# Design review: an antibody Fv against a DUF1257 domain protein

The most distinctive residue of this site is a tryptophan on a target helix, a broad aromatic surface that several heavy-chain side chains rest against. The target is a DUF1257 domain-containing protein from Synechocystis, and the sequence shown may be one domain of it. The binder is an antibody Fv, with a heavy and a light chain, each numbered sequentially.

Every structure and every verdict on binding here was computed; nothing was measured in a laboratory.

Target: MSHFSTLRTKITNAEVLTSSLNDLGITTKTEADVRGYNGQRIRADIVAVLDGDYDLGWSRNGDGSFDLIADLWGVAKKHNQTELINSINQKYAVNQTLAEVKQRGLQNANVKLVVH

Starting design (heavy, then light): VH: EVQLVESGPALVKPTQTLTLTCSFSGFSLSSSDFSVSWIRQPPGKALEWLALIMSGDDDDYITYSSSLKTRLTISKDTSKSQVVLTMTNMDPVDTATYYCARGFHYNSIYTGAFGLWGRGTLVTVSS VL: QPVLTQPPSASGTPGQRVTISCSGSSSNIDLFEVSWYQQVPGTAPKLLIYGDSKRRSGVPDRFSGSKSATSASLAISGLQSEDEADYYCAALDLSLNGETVFGGGTKLTVL

Co-folded model of the target and the binder:
């Protein structure tokens, strides 16, 4: 019996998620185990290694988005889980927007080169 | 076969403290893996979640309804296979059927659902 | 006051398909899996659907669940007289530190 729960996310960009975690000072691993209650582990594509004995993990779904999987009650022993998850999502949203603006800038530059 | 049975007083006077017990048969709280909630339902009204106790590594995880948390205490007695809810300062608006329910797991994942419910116990708060 | 919004009533005739909605927010249904309960008057609720769309063992396949964004739906096809009951949705809510929230309930009448 595990205490792992699954949360839906709107995260689709693994590189932006990883950089967002790093911006928050959170150690990341790829294709690693998420720590849970009673020594339980579950595999995830990206893992936020947290202080304490419990982590956050993200795994990509068939629709291209990531699900968050965690023992939320274990994480809550040392973290405010609501504030932590909101901070990650907020940082991701900002960084994703910046990445899209940067990509549009590059596409515009490439179009100018081709036209001109 | 697993069963849950709620027990406690049918009648409580305003300002008194309510103590409810959820007794388990067919499994043991000493097995260290459990998830139990209390949920109430005023007559003719909606379900309202009150509290959760869930097994933890060092201490159990306990969460209360944010609107009622100052009035609620949940605990377990492993030797008796019981979960106990205490609610202070009872008022006539607290008249309800009180249920205990066990969390539901599927493929070893906690689903957040309630798979097994007791039959409920009606608590009336009246002078 | 329930956090999730359901229509207070629904009705149908035997054999019809009825849909019961459950409207939530970005802090509950959008993030967490939805469960659905049937409550026959005078009895305890019974889990029908978990994980948004998975049927509990023993639940007829005419019951189905779905979710889109902040809204969830329970559908009952081939409506039968024994389906007359109250129906509740539930989910965790992150803004309430992961507590469970219920819908207000929908009374289904089979005409």
């Amino acid at each position: 019996m595990s205490h792992f729960s699954t949360l839906r996310t709107k995260i689709t960009n693994a590189e932006v998620l990883t950089s967002s975690l790093n911006d928050l000072g959170i150690t990341t691993k790829t294709e690693a185990d998420v720590r849970g209650y009673n020594g339980q582990r579950i595999r995830a594509d990206i893992v936020a290694v947290l202080d304490g004995d419990y982590d956050l993990g993200w795994s990509r779904n068939g629709d291209g988005s990531f699900d968050l999987i965690a023992d939320l009650w274990g994480v809550a022993k040392k973290h405010n889980q609501t504030e932590l998850i909101n901070s990650i999502n907020q940082k991701y949203a900002v960084n994703q927007t910046l990445a899209e603006v940067k990509q549009r800038g590059l596409q515009n530059a490439n179009v100018k080169l081709v036209v001109h | 076969e697993v069963q849950l049975v709620e027990s406690g007083p049918a009648l409580v006077k305003p300002t008194q403290t309510l103590t409810l017990t959820c007794s388990f048969s067919g499994f043991s709280l000493s097995s260290s893996d459990f998830s139990v909630s209390w949920i109430r339902q005023p007559p003719g009204k909606a379900l309202e979640w009150l509290a959760l106790i869930m097994s933890g590594d060092d201490d159990d995880y306990i969460t209360y309804s944010s609107s009622l948390k100052t009035r609620l205490t949940i605990s377990k007695d492993t030797s008796k296979s019981q979960v106990v809810l205490t609610m202070t300062n009872m008022d006539p608006v607290d008249t309800a059927t009180y249920y205990c329910a066990r969390g539901f797991h599927y493929n070893s994942i906690y689903t957040g659902a309630f798979g097994l419910w007791g039959r409920g116990t009606l608590v009336t708060v009246s002078s | 006051q329930p956090v999730l919004t359901q229509p207070p009533s629904a009705s149908g005739t035997p054999g019809q398909r009825v849909t019961i909605s459950c409207s939530g927010s970005s802090s509950n249904i959008d993030l967490f899996e939805v469960s659905w309960y049937q409550q026959v008057p005078g009895t305890a609720p019974k889990l029908l659907i978990y994980g948004d769309s998975k049927r509990r063992s023993g639940v007829p396949d005419r019951f189905s669940g779905s979710k889109s964004a902040t809204s969830a739906s329970l559908a009952i096809s081939g409506l039968q007289s024994e389906d007359e009951a109250d129906y509740y949705c539930a989910a965790l809510d992150l803004s309430l530190n992961g507590e469970t929230v219920f819908g207000g309930g929908t009374k289904l009448t089979v005409l």

That tryptophan is target Trp73. In the starting model, heavy Leu52, Met54, Tyr61 and Tyr110 all rested on it. Heavy Asp57 hydrogen-bonded to target Tyr54 and the backbone of Asn38, while the third heavy loop ran along target Ser2 and Phe4. The light chain covered the other side: Asp30 and Asp52 formed salt bridges with target Lys10 and Arg8, Phe32 sat against Leu7 and Leu72, and Leu94 and Asn97 held the stretch around Thr82.

Each trial below altered the best design so far, called the baseline.

## Trial 1: heavy M54S

The M54S swap, in the second heavy loop, was predicted to bind much worse, so the baseline stood. Met54 had lain against target His3 and Trp73. With serine the model no longer placed the interface dependably, so no new contacts can be read. Serine is small and polar, and probably gave up most of the greasy surface that methionine offered the tryptophan.

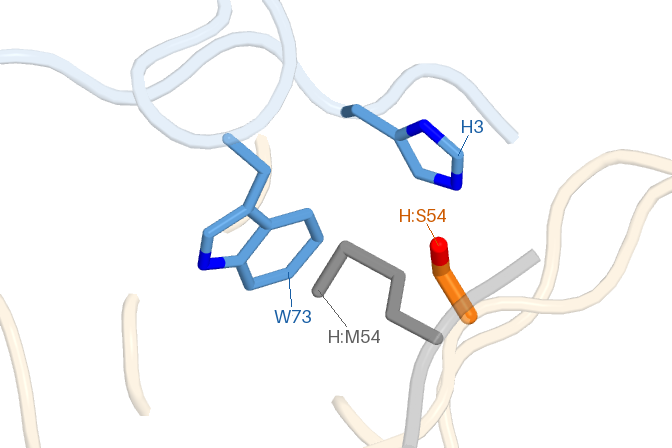
Heavy M54S beside target His3 and Trp73, with the old side chain in gray, the new one in orange and target residues in blue. Each close-up shows one of several predicted models, with close polar atoms joined by dashes; the text follows the consensus of the predictions, so the two can differ.

## Trial 2: light L94I with light N97K

This pair of swaps in the third light loop was predicted to bind worse, and neither was kept. Ile94 held its backbone hydrogen bond to target Thr82 but lost contact with Ile85. Lys97 lost Asn97's hydrogen bonds to Gln81 and Thr82, keeping only a light touch on both. Lost polar contacts may explain the drop, but the two swaps came together and cannot be judged separately.

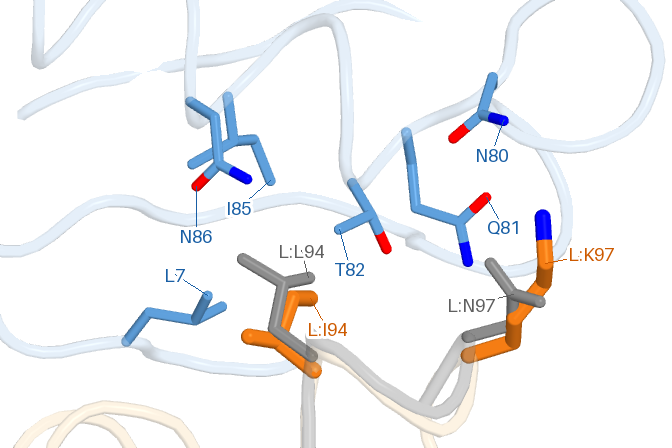
Light L94I and N97K near target Gln81, Thr82 and Ile85.

## Trial 3: light L94Q

With L94Q alone, binding was predicted to be much worse, and the baseline was unchanged. Leu94 had nestled against target Thr82 and Ile85; the glutamine version had no reliable modelled position. Glutamine is similar in length but polar, which was likely a poor match for the greasy side chain of Ile85.

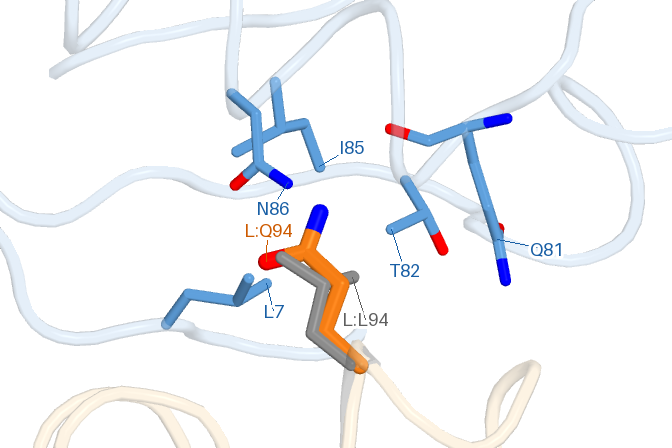
Light L94Q laid onto the earlier design's pose, near target Thr82 and Ile85.

## Trial 4: heavy G56I

The G56I swap was predicted to bind much worse and was dropped. Gly56, in the second heavy loop, had only grazed target Tyr37, between neighbors that did far more. The isoleucine version could not be placed with confidence. A likely reason is size: a branched side chain appeared where there had been none, close to the target.

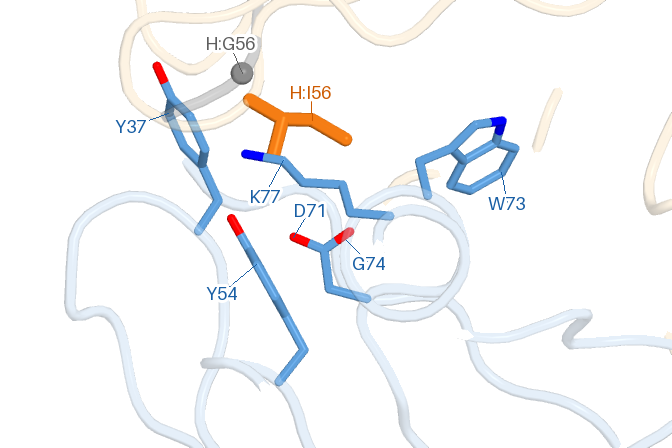
Heavy G56I near target Tyr37, Tyr54 and Trp73.

## Trial 5: heavy D33V

Swapping D33V in the first heavy loop gave a design predicted to bind much worse; the baseline held. Asp33 had touched target Met1 and Tyr37 and hydrogen-bonded to the tyrosine. Valine cannot make that bond with its side chain, a plausible part of the loss, though the new model was too uncertain to show what replaced it.

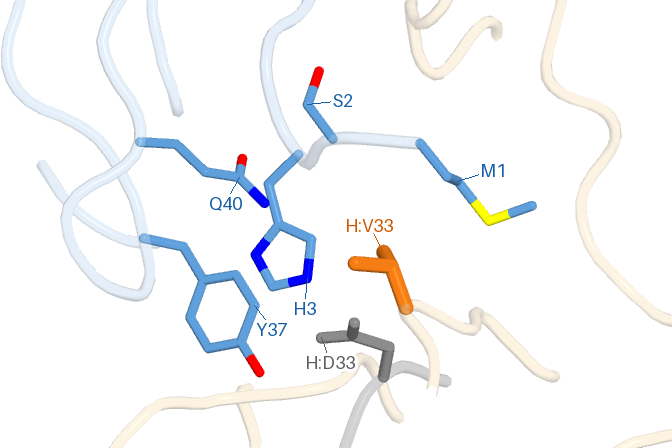
Heavy D33V near target Met1 and Tyr37.

## Trial 6: heavy D58Y

The D58Y swap was predicted to bind about as well as the baseline, which was retained. Asp58 had made no steady contact with the target. Tyr58 gained a hydrogen bond to target Asp53, while heavy Ser108 lost one of its backbone hydrogen bonds with Ser2. The gain and the loss may have offset each other.

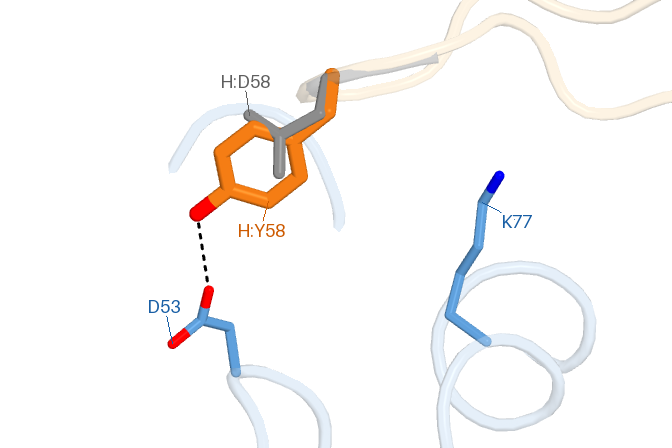
Heavy D58Y near target Asp53 and Lys77.

## Trial 7: heavy D57S

D57S was predicted to bind much worse and went no further. Asp57 had rested on target Tyr37, and its side chain had hydrogen-bonded to Tyr54 and to the backbone of Asn38. Serine can also form hydrogen bonds, but it is shorter and uncharged, so it probably could not stand in for the aspartate. The model gave no trustworthy new arrangement.

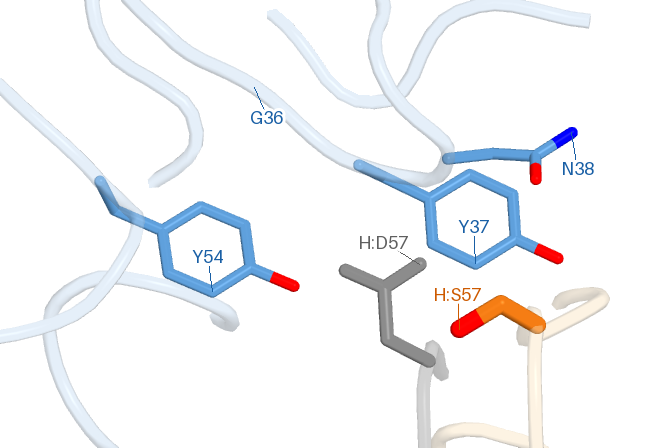
Heavy D57S near target Tyr37, Asn38 and Tyr54.

## Trial 8: heavy S32G

For S32G, predicted binding was about the same, and the baseline stayed. Ser32, in the first heavy loop, had no steady contact to lose. Gly32 brushed target Tyr37, and heavy Ser55 settled against that same tyrosine. These are small changes at the edge of the contact, in keeping with an even result.

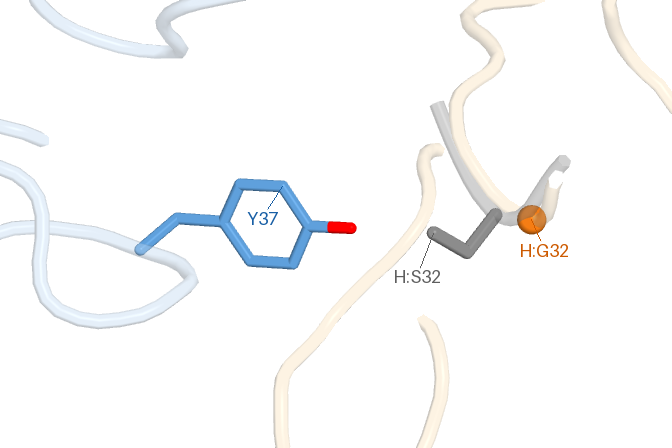
Heavy S32G near target Tyr37.

## Trial 9: heavy D57F

At the Asp57 position again, D57F was predicted to bind much worse, leaving the baseline in place. Phenylalanine is large and greasy, and its side chain cannot form the hydrogen bonds that Asp57 made to target Tyr54 and the Asn38 backbone. That loss is the likeliest reason, although the modelled position was not dependable.

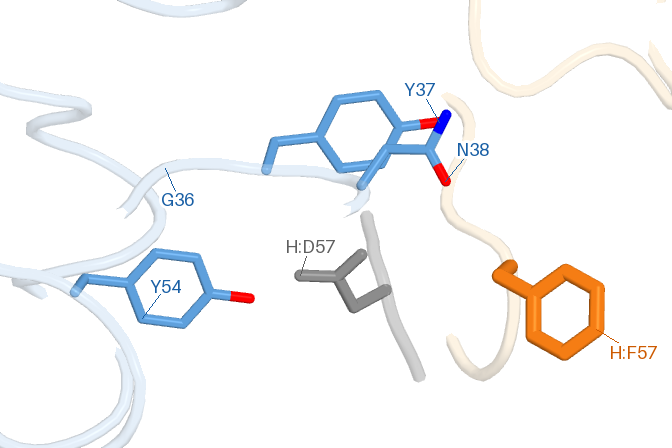
Heavy D57F laid onto the earlier design's pose, near target Tyr37, Asn38 and Tyr54.

## Trial 10: light L94V

L94V was predicted to bind much worse, and Leu94 remained. Valine is greasy like leucine, but shorter, and may not have filled the space beside target Thr82 and Ile85. Greasiness alone therefore seems not to be enough here. No confident contacts were modelled for the new side chain.

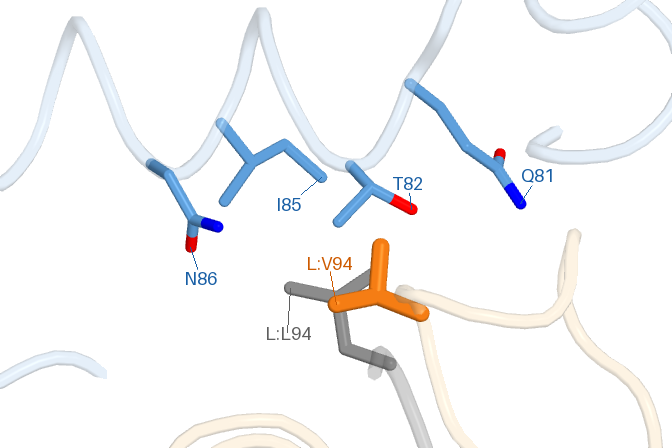
Light L94V near target Thr82 and Ile85.

## Trial 11: heavy M54Y

The M54Y swap was predicted to bind much worse, and the baseline kept its methionine. An aromatic ring might seem a natural partner for target Trp73, yet the tyrosine version had no dependable placement. Tyrosine is bulkier and more rigid than methionine, so it may not have fitted between His3 and Trp73.

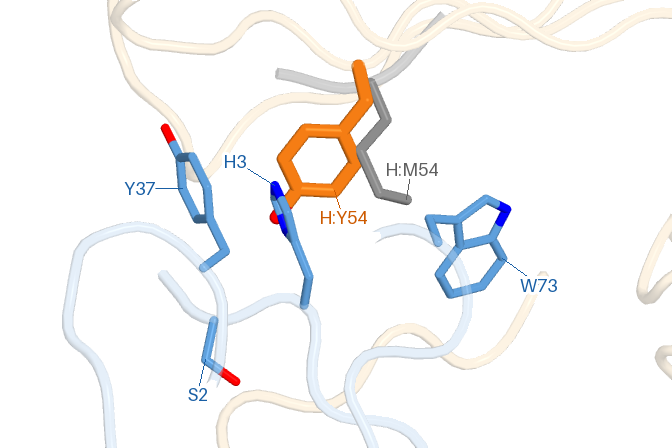
Heavy M54Y laid onto the earlier design's pose, near target His3 and Trp73.

## Trial 12: heavy S108R

S108R, in the third heavy loop, was predicted to bind better and became the new baseline. Ser108 had met target Ser2 only through its backbone. Arg108 kept a backbone hydrogen bond there, and its side chain added one to the backbone of target Arg41. The longer reach is a reasonable explanation for the gain.

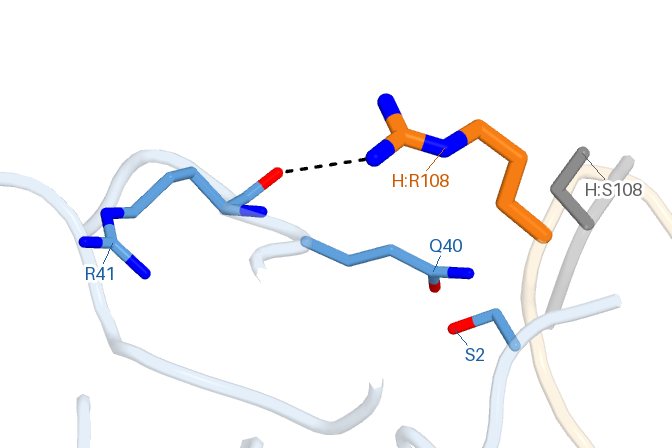
Heavy S108R near target Ser2 and Arg41.

## Trial 13: heavy Y61L

Y61L was predicted to bind worse than the Arg108 baseline, so Tyr61 stayed. Leu61 still lay against target Trp73, Gly74 and Lys77, but contact with His3 and the hydrogen bond to Tyr54 were gone. Heavy Asp33 also lost its bond to Tyr37. Leucine has no hydroxyl group, which probably accounts for part of the cost.

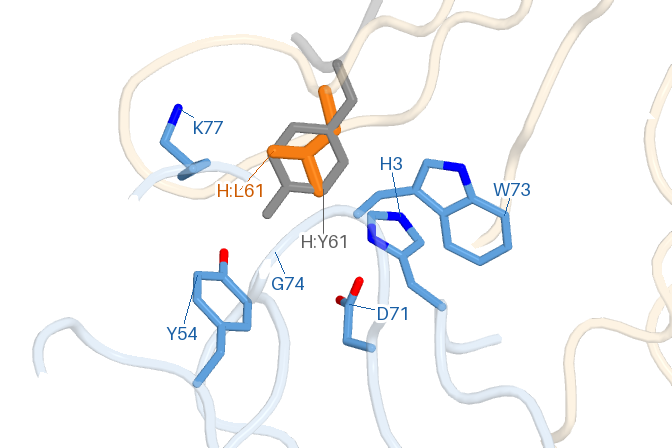
Heavy Y61L near target His3, Tyr54, Trp73 and Lys77.

## Trial 14: light L31S with light G98L

Together, these two light-chain swaps were predicted to bind better, and both entered the baseline. Ser31 kept its backbone hydrogen bond with target Arg8 and now touched Leu7. Leu98 covered Leu72 and Trp73, where Gly98 had only grazed the tryptophan. Added greasy contact is a likely contributor, but the pair was never separated, so neither swap can claim the gain.

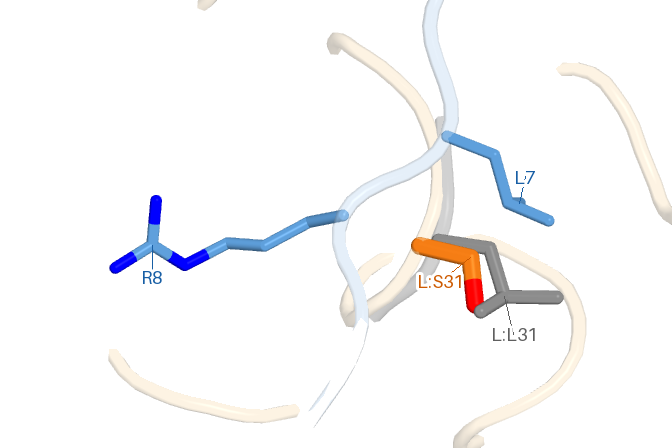
Light L31S, one of the two swaps, near target Leu7 and Arg8.

## Trial 15: heavy I109L

I109L was predicted to bind better and was carried forward. Both side chains rested on target Phe4, so the swap exchanged one greasy shape for another. Leucine may simply have suited the ring better. Arg108 regained a backbone hydrogen bond with Ser2, while heavy Asp33 lost its bond to Tyr37; the contacts do not clearly explain the improvement.

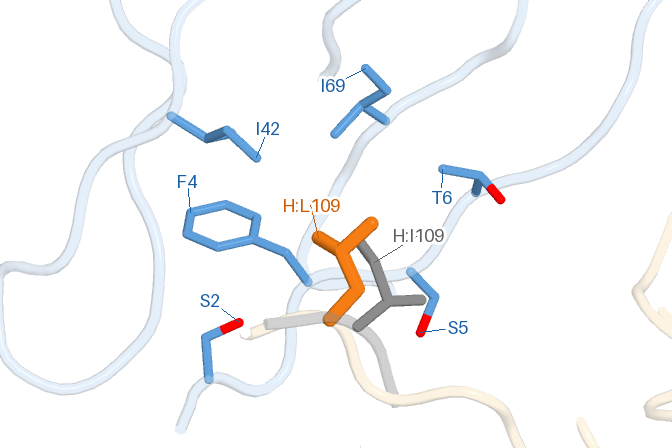
Heavy I109L near target Phe4.

## Trial 16: heavy F34Y

With F34Y, predicted binding was about level with the baseline, which was left alone. Phe34 had only grazed target His3, whereas Tyr34 rested on Met1. Elsewhere, heavy Leu52 left Trp73, Ser55 lost its hydrogen bond to His3, and Tyr61 exchanged its bond to Tyr54 for one to Asp71. Gains and losses may have roughly cancelled.

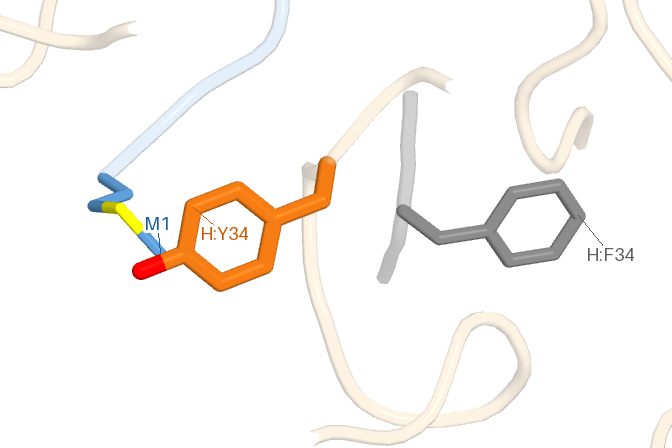
Heavy F34Y near target Met1.

## Trial 17: heavy M54P

M54P was predicted to bind much worse, and the swap was rejected. Pro54 only skimmed target His3 and no longer reached Trp73. Heavy Leu52 also left the tryptophan, and Ser55 lost its contacts with His3 and Tyr37 side chains. Proline is short and rigid, so it probably could not cover the surface that methionine did.

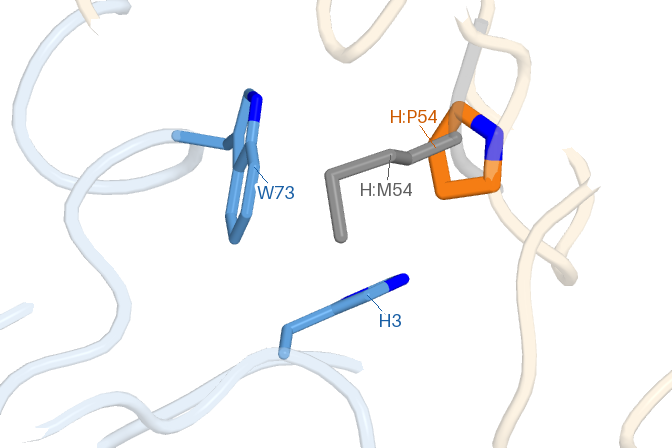
Heavy M54P near target His3 and Trp73.

## The final design

The best design was the baseline reached with I109L. It carried heavy S108R and I109L and light L31S and G98L, and was predicted to bind much better than the starting design.

Final design (heavy, then light): VH: EVQLVESGPALVKPTQTLTLTCSFSGFSLSSSDFSVSWIRQPPGKALEWLALIMSGDDDDYITYSSSLKTRLTISKDTSKSQVVLTMTNMDPVDTATYYCARGFHYNRLYTGAFGLWGRGTLVTVSS VL: QPVLTQPPSASGTPGQRVTISCSGSSSNIDSFEVSWYQQVPGTAPKLLIYGDSKRRSGVPDRFSGSKSATSASLAISGLQSEDEADYYCAALDLSLNLETVFGGGTKLTVL

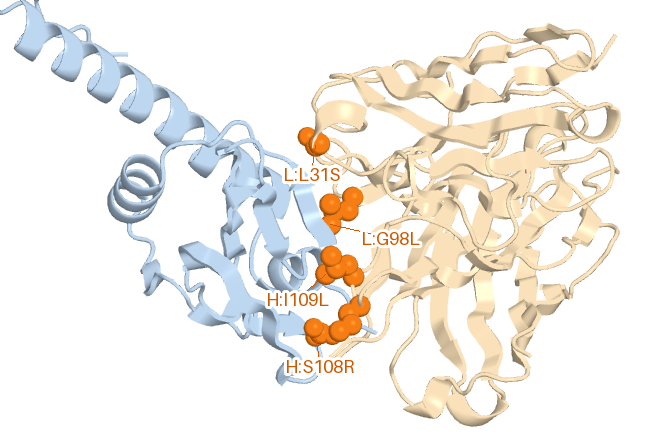
The whole final complex, with the target in pale blue, the binder in pale orange and the side chains that differ from the start as orange spheres.

## What this target wants from a binder

The predictions favor a greasy, flexible side chain against target Trp73 and His3. Heavy Met54 filled that role, and serine, tyrosine and proline all fared much worse. Beside it, heavy Tyr61 was favored over leucine, plausibly because it offers both a ring and a hydroxyl group.

Heavy Asp57 should stay acidic, since neither serine nor phenylalanine replaced it near target Tyr54 and Asn38. Heavy Asp33 is also best kept, but with less certainty about why: valine did badly there, yet the final design no longer showed the aspartate's bond to Tyr37. Heavy Gly56 is a place to avoid bulk, judging from isoleucine alone.

On the third heavy loop, a long side chain able to hydrogen-bond at position 108 and leucine at 109, against target Phe4, were both favored. On the light chain, Leu94 suits the patch formed by Thr82 and Ile85. Glutamine and valine did much worse there; isoleucine did worse too, but only alongside N97K. Ser31 and Leu98 are worth keeping as a pair, their separate merits unknown.

Heavy positions 32, 34 and 58 tolerated the single swap tried at each, so they offer room for change but showed no gain. The light-chain salt bridges from Asp30 to target Lys10 and from Asp52 to Arg8 were never tested. Opposite charges make them sensible to preserve, while light Lys67, close to Arg8 with the same charge, remains an open question.